# Minibinder variants against an excisionase

The target was an excisionase (DUF1233) from Gammaproteobacteria.

Target sequence: MSQVIFNEEWVVESRLTERTGLTEGQIKNYRQKLWVEGVHFKRLTALGQTDNSKGLLWYNYPKINQLVQDA

Starting binder sequence: SNRYLREGEEVARMVREMAPNMSEEDMREFAKLWAKEAKSVDKKNGYGGDPKLQAAFAEFDAAVDVLEGPELVELIVDLILRLARLLAALS

All structures and binding effects described here came from computation, and none was measured.

## Round 1: aspartate 26 to glutamine, glutamate 29 to isoleucine

Both replacements lay in helix 2 of the starting binder, which served as the parent. Asp26 had rested against the target's Val12 and formed a salt bridge with its Arg15, while Glu29 had touched Val12 and hydrogen-bonded to target Ser14.

The variant came out behind in the prediction and was dropped. It could not be placed reliably on the target. Removing acidic groups near Arg15 may have been costly, though the two replacements' effects could not be separated.

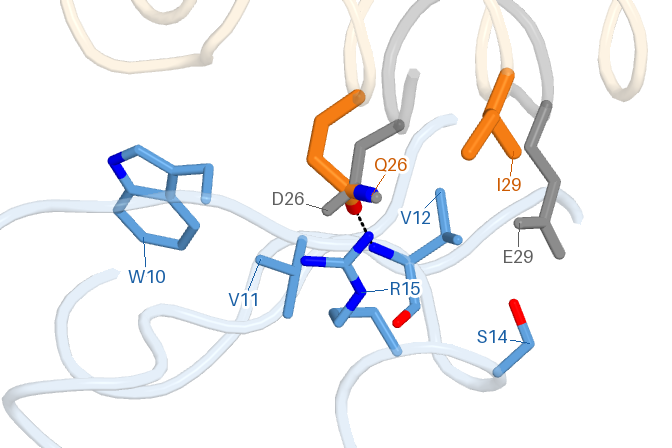
Aspartate 26 to glutamine and glutamate 29 to isoleucine, with old side chains gray, new ones orange, and target Trp10, Val11, Val12, Ser14 and Arg15 blue. Here and below, any dashes link polar atoms that lie close in one sampled model; only those that persist from model to model count as bonds in the text.

## Round 2: glutamate 29 to leucine, phenylalanine 30 to aspartate

In the parent's helix 2, Glu29 met target Val12 and Ser14, and Phe30 covered target Leu44, Leu56 and Trp58.

The modelled interaction became far weaker, so the parent stayed. No dependable binding geometry emerged. Burying a carboxylate among hydrophobic side chains strips it of water, a plausible penalty for Asp30, and Leu29 could not supply the side-chain hydrogen bond to Ser14.

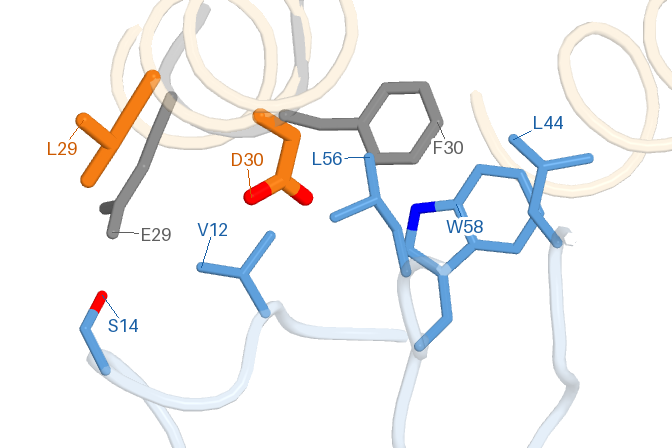
Phenylalanine 30 to aspartate and glutamate 29 to leucine, laid onto the parent's pose, with target Val12, Ser14, Leu44, Leu56 and Trp58.

## Round 3: arginine 3 to glutamate

This replacement reversed a charge in binder helix 1, where Arg3 had only grazed target Gln49 and Thr50.

Predicted binding was essentially unchanged, and the parent was retained. Glu3 touched target Gly48, and binder Glu7 and Val41 reached target Leu47. However, binder Leu87 left Leu47, and Glu29 lost its hydrogen bond to target Ser14. The gains and losses may have cancelled.

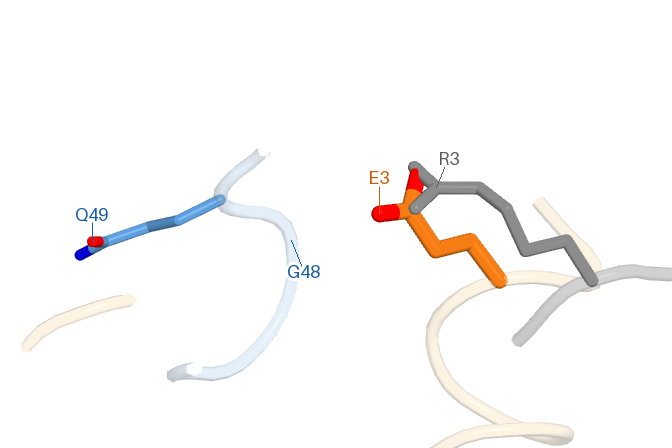
Arginine 3 to glutamate beside target Gly48 and Gln49, with the parent laid onto the new pose.

## Round 4: glutamate 29 to lysine, leucine 83 to phenylalanine

Binder Glu29 had contacted target Val12 and Ser14, while Leu83, in helix 4, had just brushed target Leu47.

The pair was predicted to impair binding and was not kept. Lys29 preserved both contacts, Phe83 settled against Leu47, and binder Val41 gained target Gly48. Yet the lysine brought a positive charge close to target Arg15, and repulsion may have outweighed the added packing.

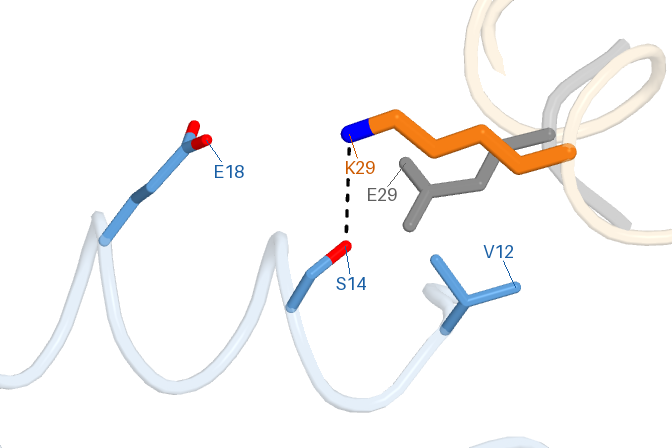
Glutamate 29 to lysine, with target Val12, Ser14 and Glu18.

## Round 5: valine 15 to leucine, glutamate 29 to histidine

Val15, in binder helix 1, had leaned on target Trp58, and Glu29 had lain against target Val12 while bonding to Ser14.

This variant fell behind the parent in the prediction and was set aside. Its placement was too uncertain to assign contacts. The larger leucine might have crowded Trp58, or histidine might have been a poor substitute for an acid near target Arg15.

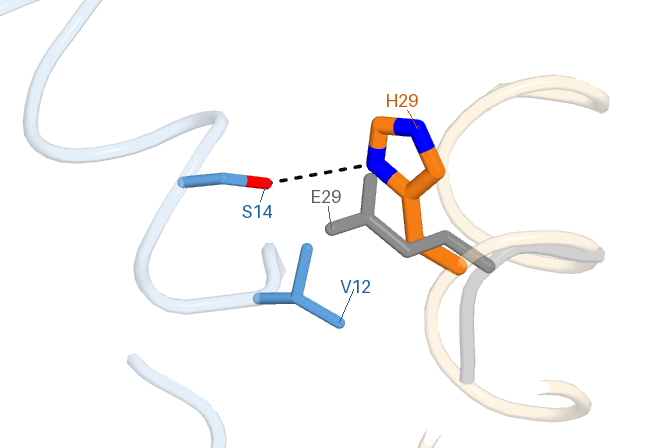
Glutamate 29 to histidine, with target Val12 and Ser14.

## Round 6: methionine 14 to isoleucine

From binder helix 1, Met14 had reached the target's Leu44.

The modelled interaction held about level, and methionine stayed. Ile14 contacted target Trp58 instead, while binder Glu37 lost touch with target Ala46. This hydrophobic patch apparently accepted either side chain, trading one nonpolar contact for another.

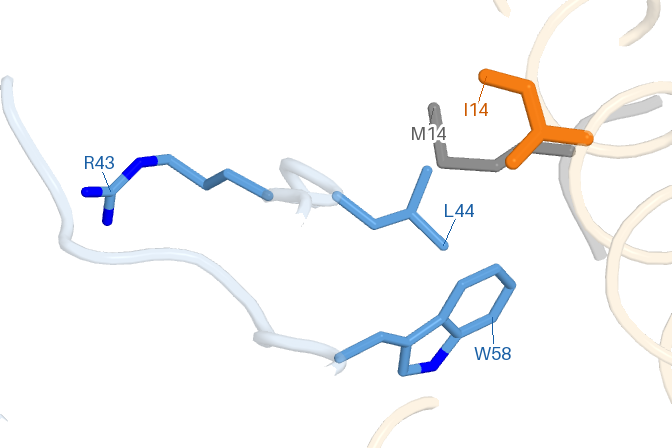
Methionine 14 to isoleucine, with target Arg43, Leu44 and Trp58.

## Round 7: methionine 22 to phenylalanine, isoleucine 80 to leucine

Met22, in the loop after binder helix 1, had nestled against target Trp10 and Trp58. Ile80, in helix 4, had made only marginal contact with target Leu47.

Predicted binding weakened, and neither replacement was kept. The complex was too uncertain to reveal why. A rigid ring may have fitted the tryptophans less easily than flexible methionine, but Leu80 could also have contributed.

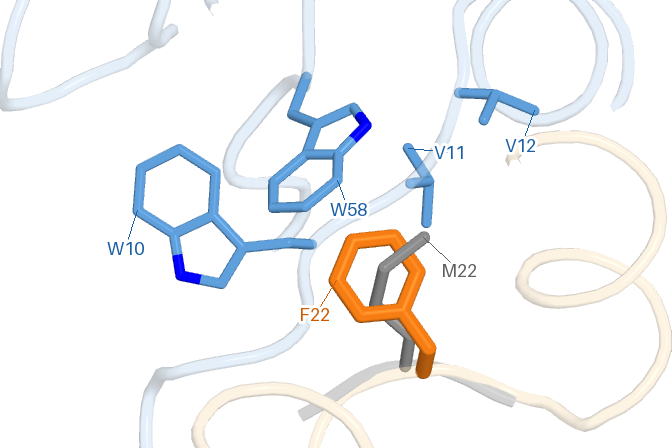
Methionine 22 to phenylalanine, with target Trp10, Val11, Val12 and Trp58.

## Round 8: alanine 38 to glutamine

Ala38 sat in binder helix 2 without any persistent contact with the target.

The variant came out far ahead in the prediction and became the parent. Gln38 lay against target Ala46 and Leu47 and hydrogen-bonded to the Leu47 backbone. Binder Val41 gained contact with Ala46 as Glu37 lost it, and binder Asn45 bonded to the backbone of target Gly48. Glutamine probably supplied both the reach and the amide needed to fasten this target loop by its main chain.

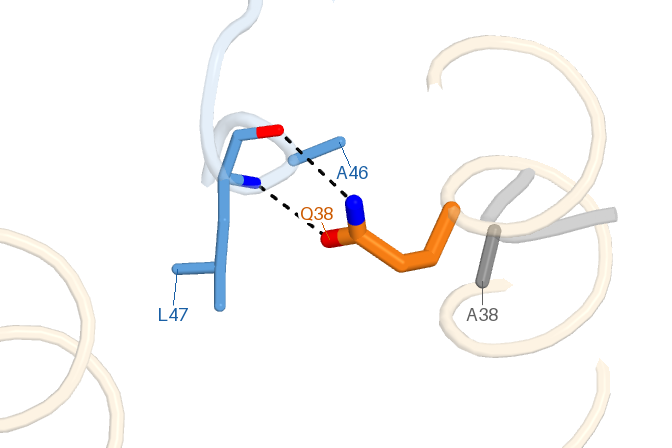
Alanine 38 to glutamine, with target Ala46 and Leu47.

## Round 9: valine 11 to alanine

The binder's Val11, in helix 1, had pressed against target Leu44 and Leu47.

The modelled interaction grew stronger, and Ala11 joined Gln38 in the parent. Alanine only skimmed the two leucines. Binder Phe30 gained target Val12 and binder Glu37 gained target Leu56, while the binder's Met14 and Trp34 lost target Leu44 and Ala46, respectively. A smaller side chain may have let the helices settle more favorably across the surface.

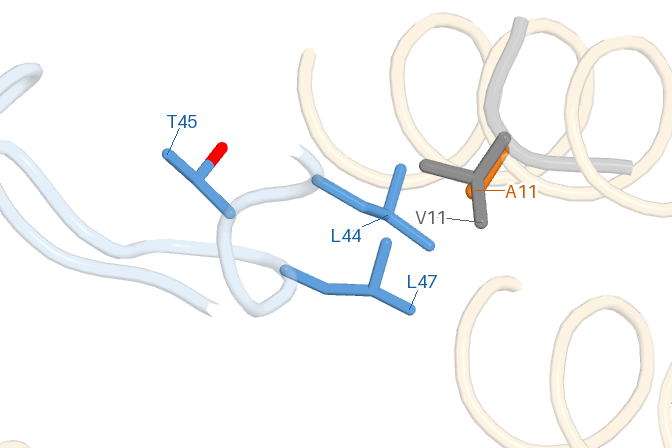
Valine 11 to alanine, with target Leu44, Thr45 and Leu47.

## Round 10: methionine 22 to phenylalanine, aspartate 26 to tryptophan

Binder Met22 had touched target Trp10 and Trp58. Asp26 had contacted target Val11 and Val12 and paired with the charge of Arg15.

The replacements were predicted to impair binding severely and were discarded. Phe22 still met both tryptophans, and Trp26 met Val12 and Arg15, though without a salt bridge. Binder Glu25 also lost its bridge to Arg15, and binder Asn21 its backbone hydrogen bond to Trp10. Together the bulky rings probably disturbed polar contacts that new packing elsewhere could not replace.

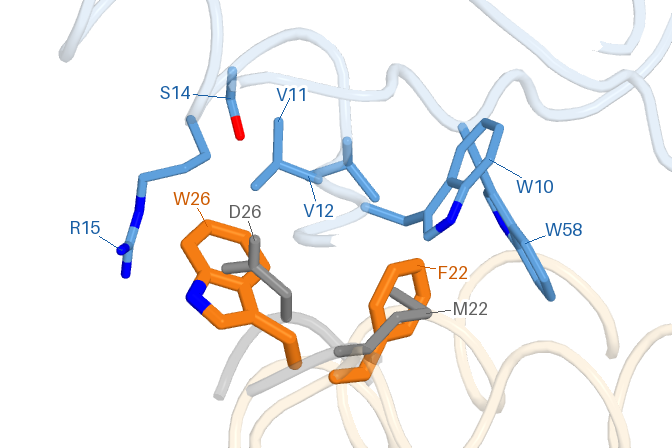
Aspartate 26 to tryptophan and methionine 22 to phenylalanine, with target Trp10, Val11, Val12, Ser14, Arg15 and Trp58.

## Round 11: glutamate 37 to proline

Within helix 2, the parent's Glu37 rested on target Leu56.

The prediction put this variant far behind, and glutamate remained. Pro37 scarcely reached target Ala46, and binder Asp26 lost target Val12, although Met14 regained target Leu44. Proline lacks the backbone amide hydrogen that a helix uses, so it likely distorted the segment carrying binder Gln38.

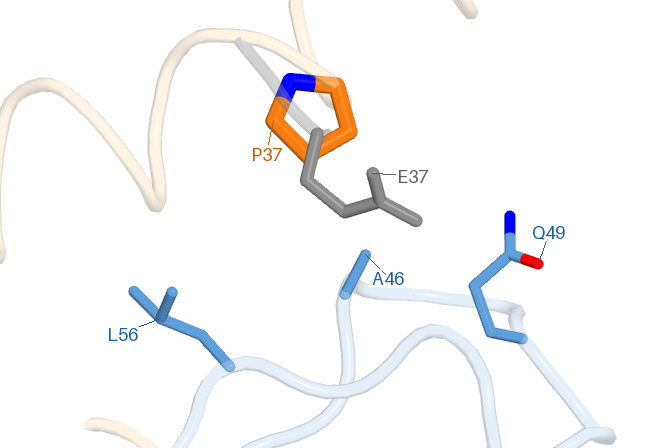
Glutamate 37 to proline, with target Ala46, Gln49 and Leu56.

## Round 12: glutamate 7 to tryptophan, glycine 8 to phenylalanine

In binder helix 1, Glu7 had hydrogen-bonded to the backbone of target Gly48, and Gly8 had lightly touched target Leu47.

The modelled interaction got much weaker, leaving the parent in place. Trp7 contacted target Ala46 and Leu47 and bonded to the Thr45 backbone, while Phe8 found no lasting partner. Binder Lys44 gained a salt bridge to target Asp51, but the binder's Arg3, Tyr4 and Phe30 lost their holds on target Gln49, Gly48 and Val12, respectively. The added bulk may have displaced helix 1 along the target loop.

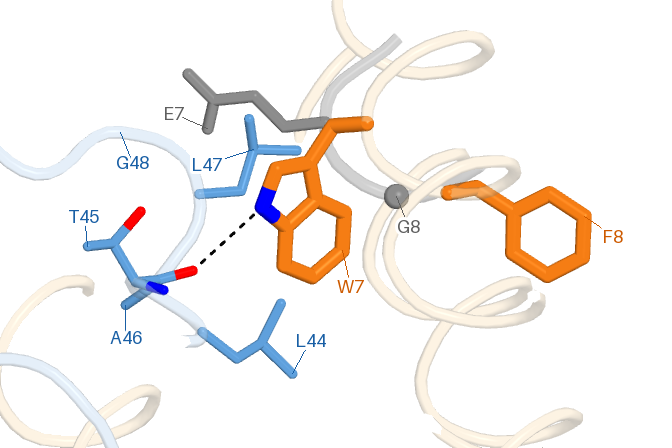
Glutamate 7 to tryptophan and glycine 8 to phenylalanine, with target Leu44, Thr45, Ala46, Leu47 and Gly48.

## Round 13: phenylalanine 30 to isoleucine

The ring of binder Phe30 had spanned target Val12, Leu44, Leu56 and Trp58.

Isoleucine came out behind in the prediction and was not adopted. It kept these contacts except Leu44, which binder Met14 picked up along with target Arg43. Binder Asp26 lost target Val11 but bonded to the Val12 backbone. Isoleucine's branched shape may have fitted the patch poorly, suggesting that hydrophobicity alone was not enough.

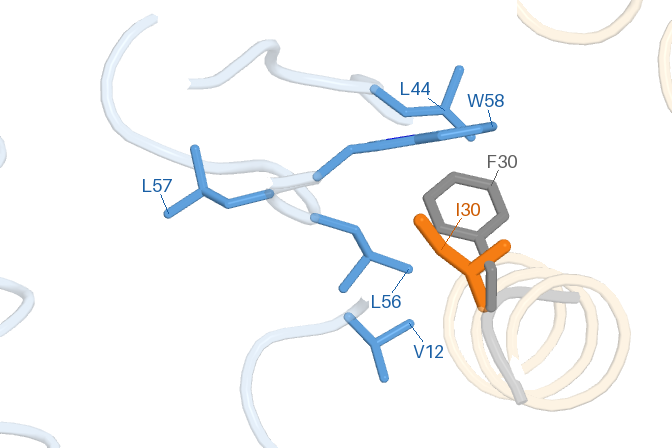
Phenylalanine 30 to isoleucine, with target Val12, Leu44, Leu56, Leu57 and Trp58.

## Round 14: isoleucine 76 to phenylalanine, leucine 86 to isoleucine

Both positions lay in binder helix 4, and neither had consistently touched the target.

The pair was predicted to improve binding and was carried into the parent. Phe76 merely grazed target Leu44, and Ile86 stayed off the interface. Elsewhere, binder Met14 and Val15 gained target Leu44 and Trp58, respectively, and Asp26 bonded to the backbone of target Val12. Repacking within the binder may have positioned its other helices better, though neither replacement could be credited alone.

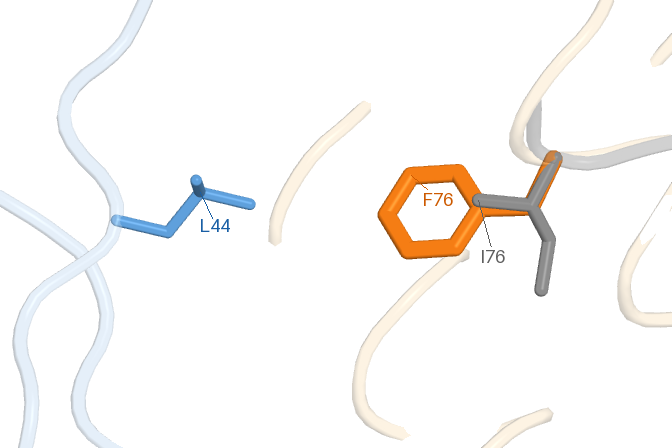
Isoleucine 76 to phenylalanine, with target Leu44.

## Round 15: asparagine 21 to alanine

Asn21, in the binder's loop, had touched target Glu8 and shared a backbone-to-backbone hydrogen bond with target Trp10.

The prediction showed little difference, so asparagine was retained. Ala21 lost the Glu8 contact but kept the hydrogen bond. The main chain therefore seemed to matter more here than the side chain.

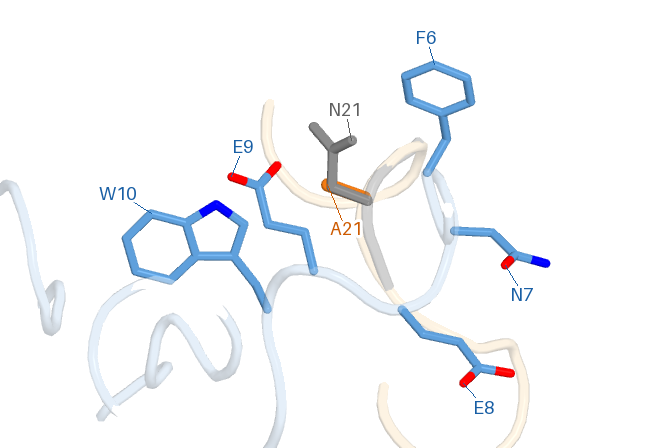
Asparagine 21 to alanine, with target Phe6, Asn7, Glu8, Glu9 and Trp10.

## Round 16: phenylalanine 30 to serine

In this parent, Phe30 contacted target Val12, Leu44, Leu56, Leu57 and Trp58.

Modelled binding stayed about the same, and the parent stood. Ser30 touched Trp58 and hydrogen-bonded to it, and binder Trp34 bonded to the backbone of target Thr45. Binder Val15 lost Trp58, and Glu29 its bond to target Ser14. The new bonds may have compensated, but the contacts did not fully explain why losing the ring cost so little.

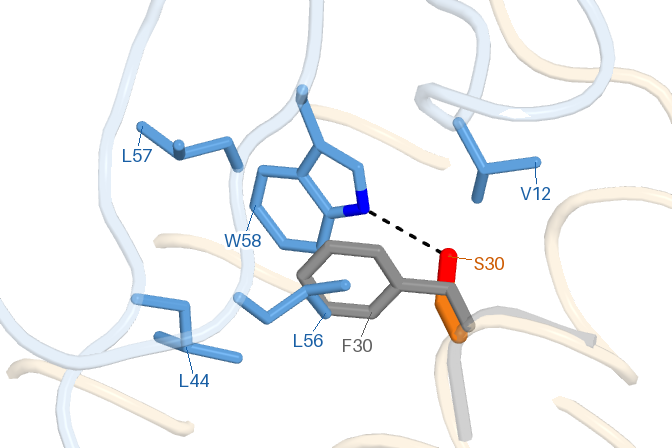
Phenylalanine 30 to serine, with target Val12, Leu44, Leu56, Leu57 and Trp58.

## Round 17: aspartate 26 to alanine, isoleucine 80 to tryptophan

Binder Asp26 had lain against target Val11, Val12 and Arg15, bonding to the Val12 backbone and forming a salt bridge with Arg15. Ile80, in helix 4, had skimmed target Leu47.

The variant landed far behind in the prediction and was dropped. No trustworthy arrangement of the complex was obtained. Alanine could not form the salt bridge, and tryptophan may have crowded its surroundings, so either could have been responsible.

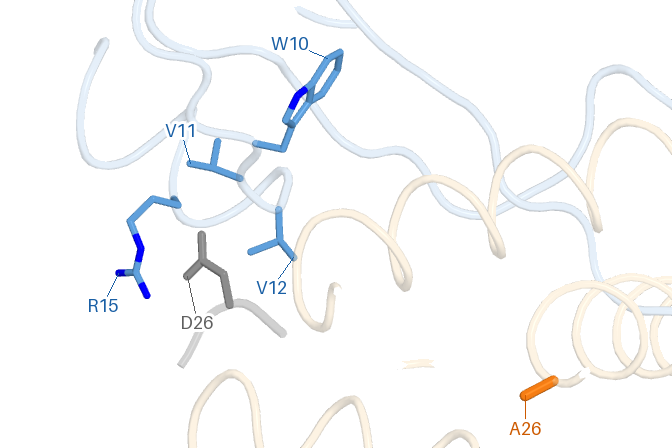
Aspartate 26 to alanine, laid onto the parent's pose, with target Trp10, Val11, Val12 and Arg15.

## Round 18: alanine 11 to leucine

Ala11, in binder helix 1, had made only glancing contact with target Leu44 and Leu47.

The modelled interaction weakened, and alanine was kept. Leu11 engaged both leucines, but binder Val15 lost target Trp58. As with valine at this position, fuller local contact went with a poorer prediction, perhaps because the larger side chain propped the helix away.

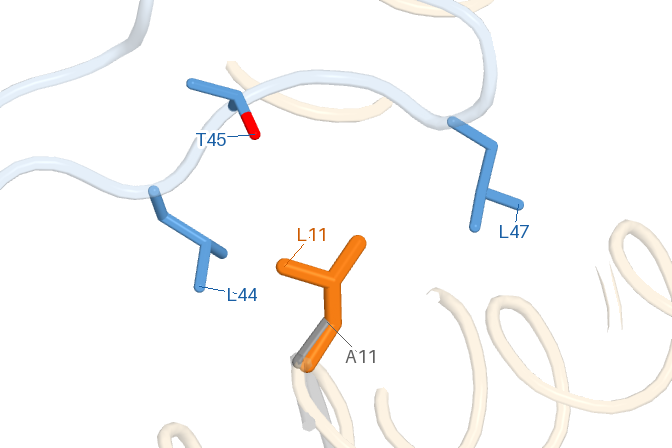
Alanine 11 to leucine, with target Leu44, Thr45 and Leu47.

## The resulting design

The best design was that of round 14, which came out far ahead of the start in the prediction and had a confidently modelled interface. It combined valine 11 to alanine, alanine 38 to glutamine, isoleucine 76 to phenylalanine and leucine 86 to isoleucine.

Final binder sequence: SNRYLREGEEAARMVREMAPNMSEEDMREFAKLWAKEQKSVDKKNGYGGDPKLQAAFAEFDAAVDVLEGPELVELFVDLILRLARILAALS

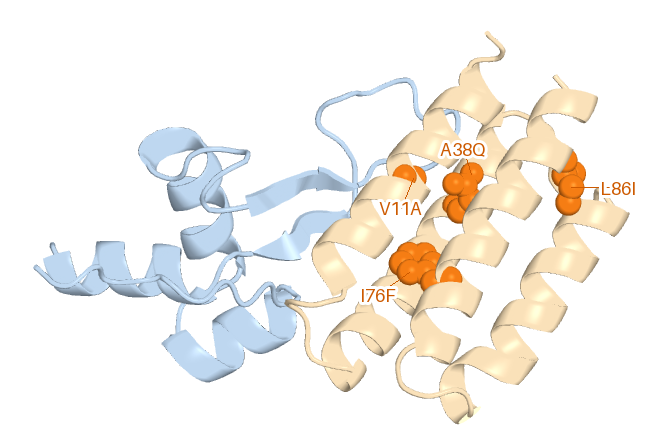
The whole final complex, with the target pale blue, the binder pale orange and side chains that differ from the start as orange spheres.

## What the predictions favored

Along the target loop from Ala46 to Gln49, the predictions favored hydrogen bonds to the backbone. Binder Gln38 was the clearest case, accompanied by Arg3, Glu7 and Asn45, with packing from Tyr4, Trp34, Val41 and Leu87.

Over target Trp10, Leu44, Leu56 and Trp58, they favored a nonpolar face built from binder Met14, Val15, Met18, Met22, Phe30 and Leu33, with a small residue at position 11. Isoleucine was tolerated at 14 and serine at 30. Behind that face, Phe76 and Ile86 helped as a pair.

Near target Val12, Ser14 and Arg15, they favored the binder's acidic Asp26 and Glu29. Every variant that changed either fell behind, although each also carried another replacement. Binder position 21 appeared to need mainly its backbone bond to target Trp10.

In the binder, the predictions argued against proline at 37, valine or leucine at 11, and isoleucine at 30. On the less certain evidence of paired replacements, they also disfavored aspartate at 30, a positive charge at 29, and large aromatic side chains at 7 and 8 or at 22 and 26.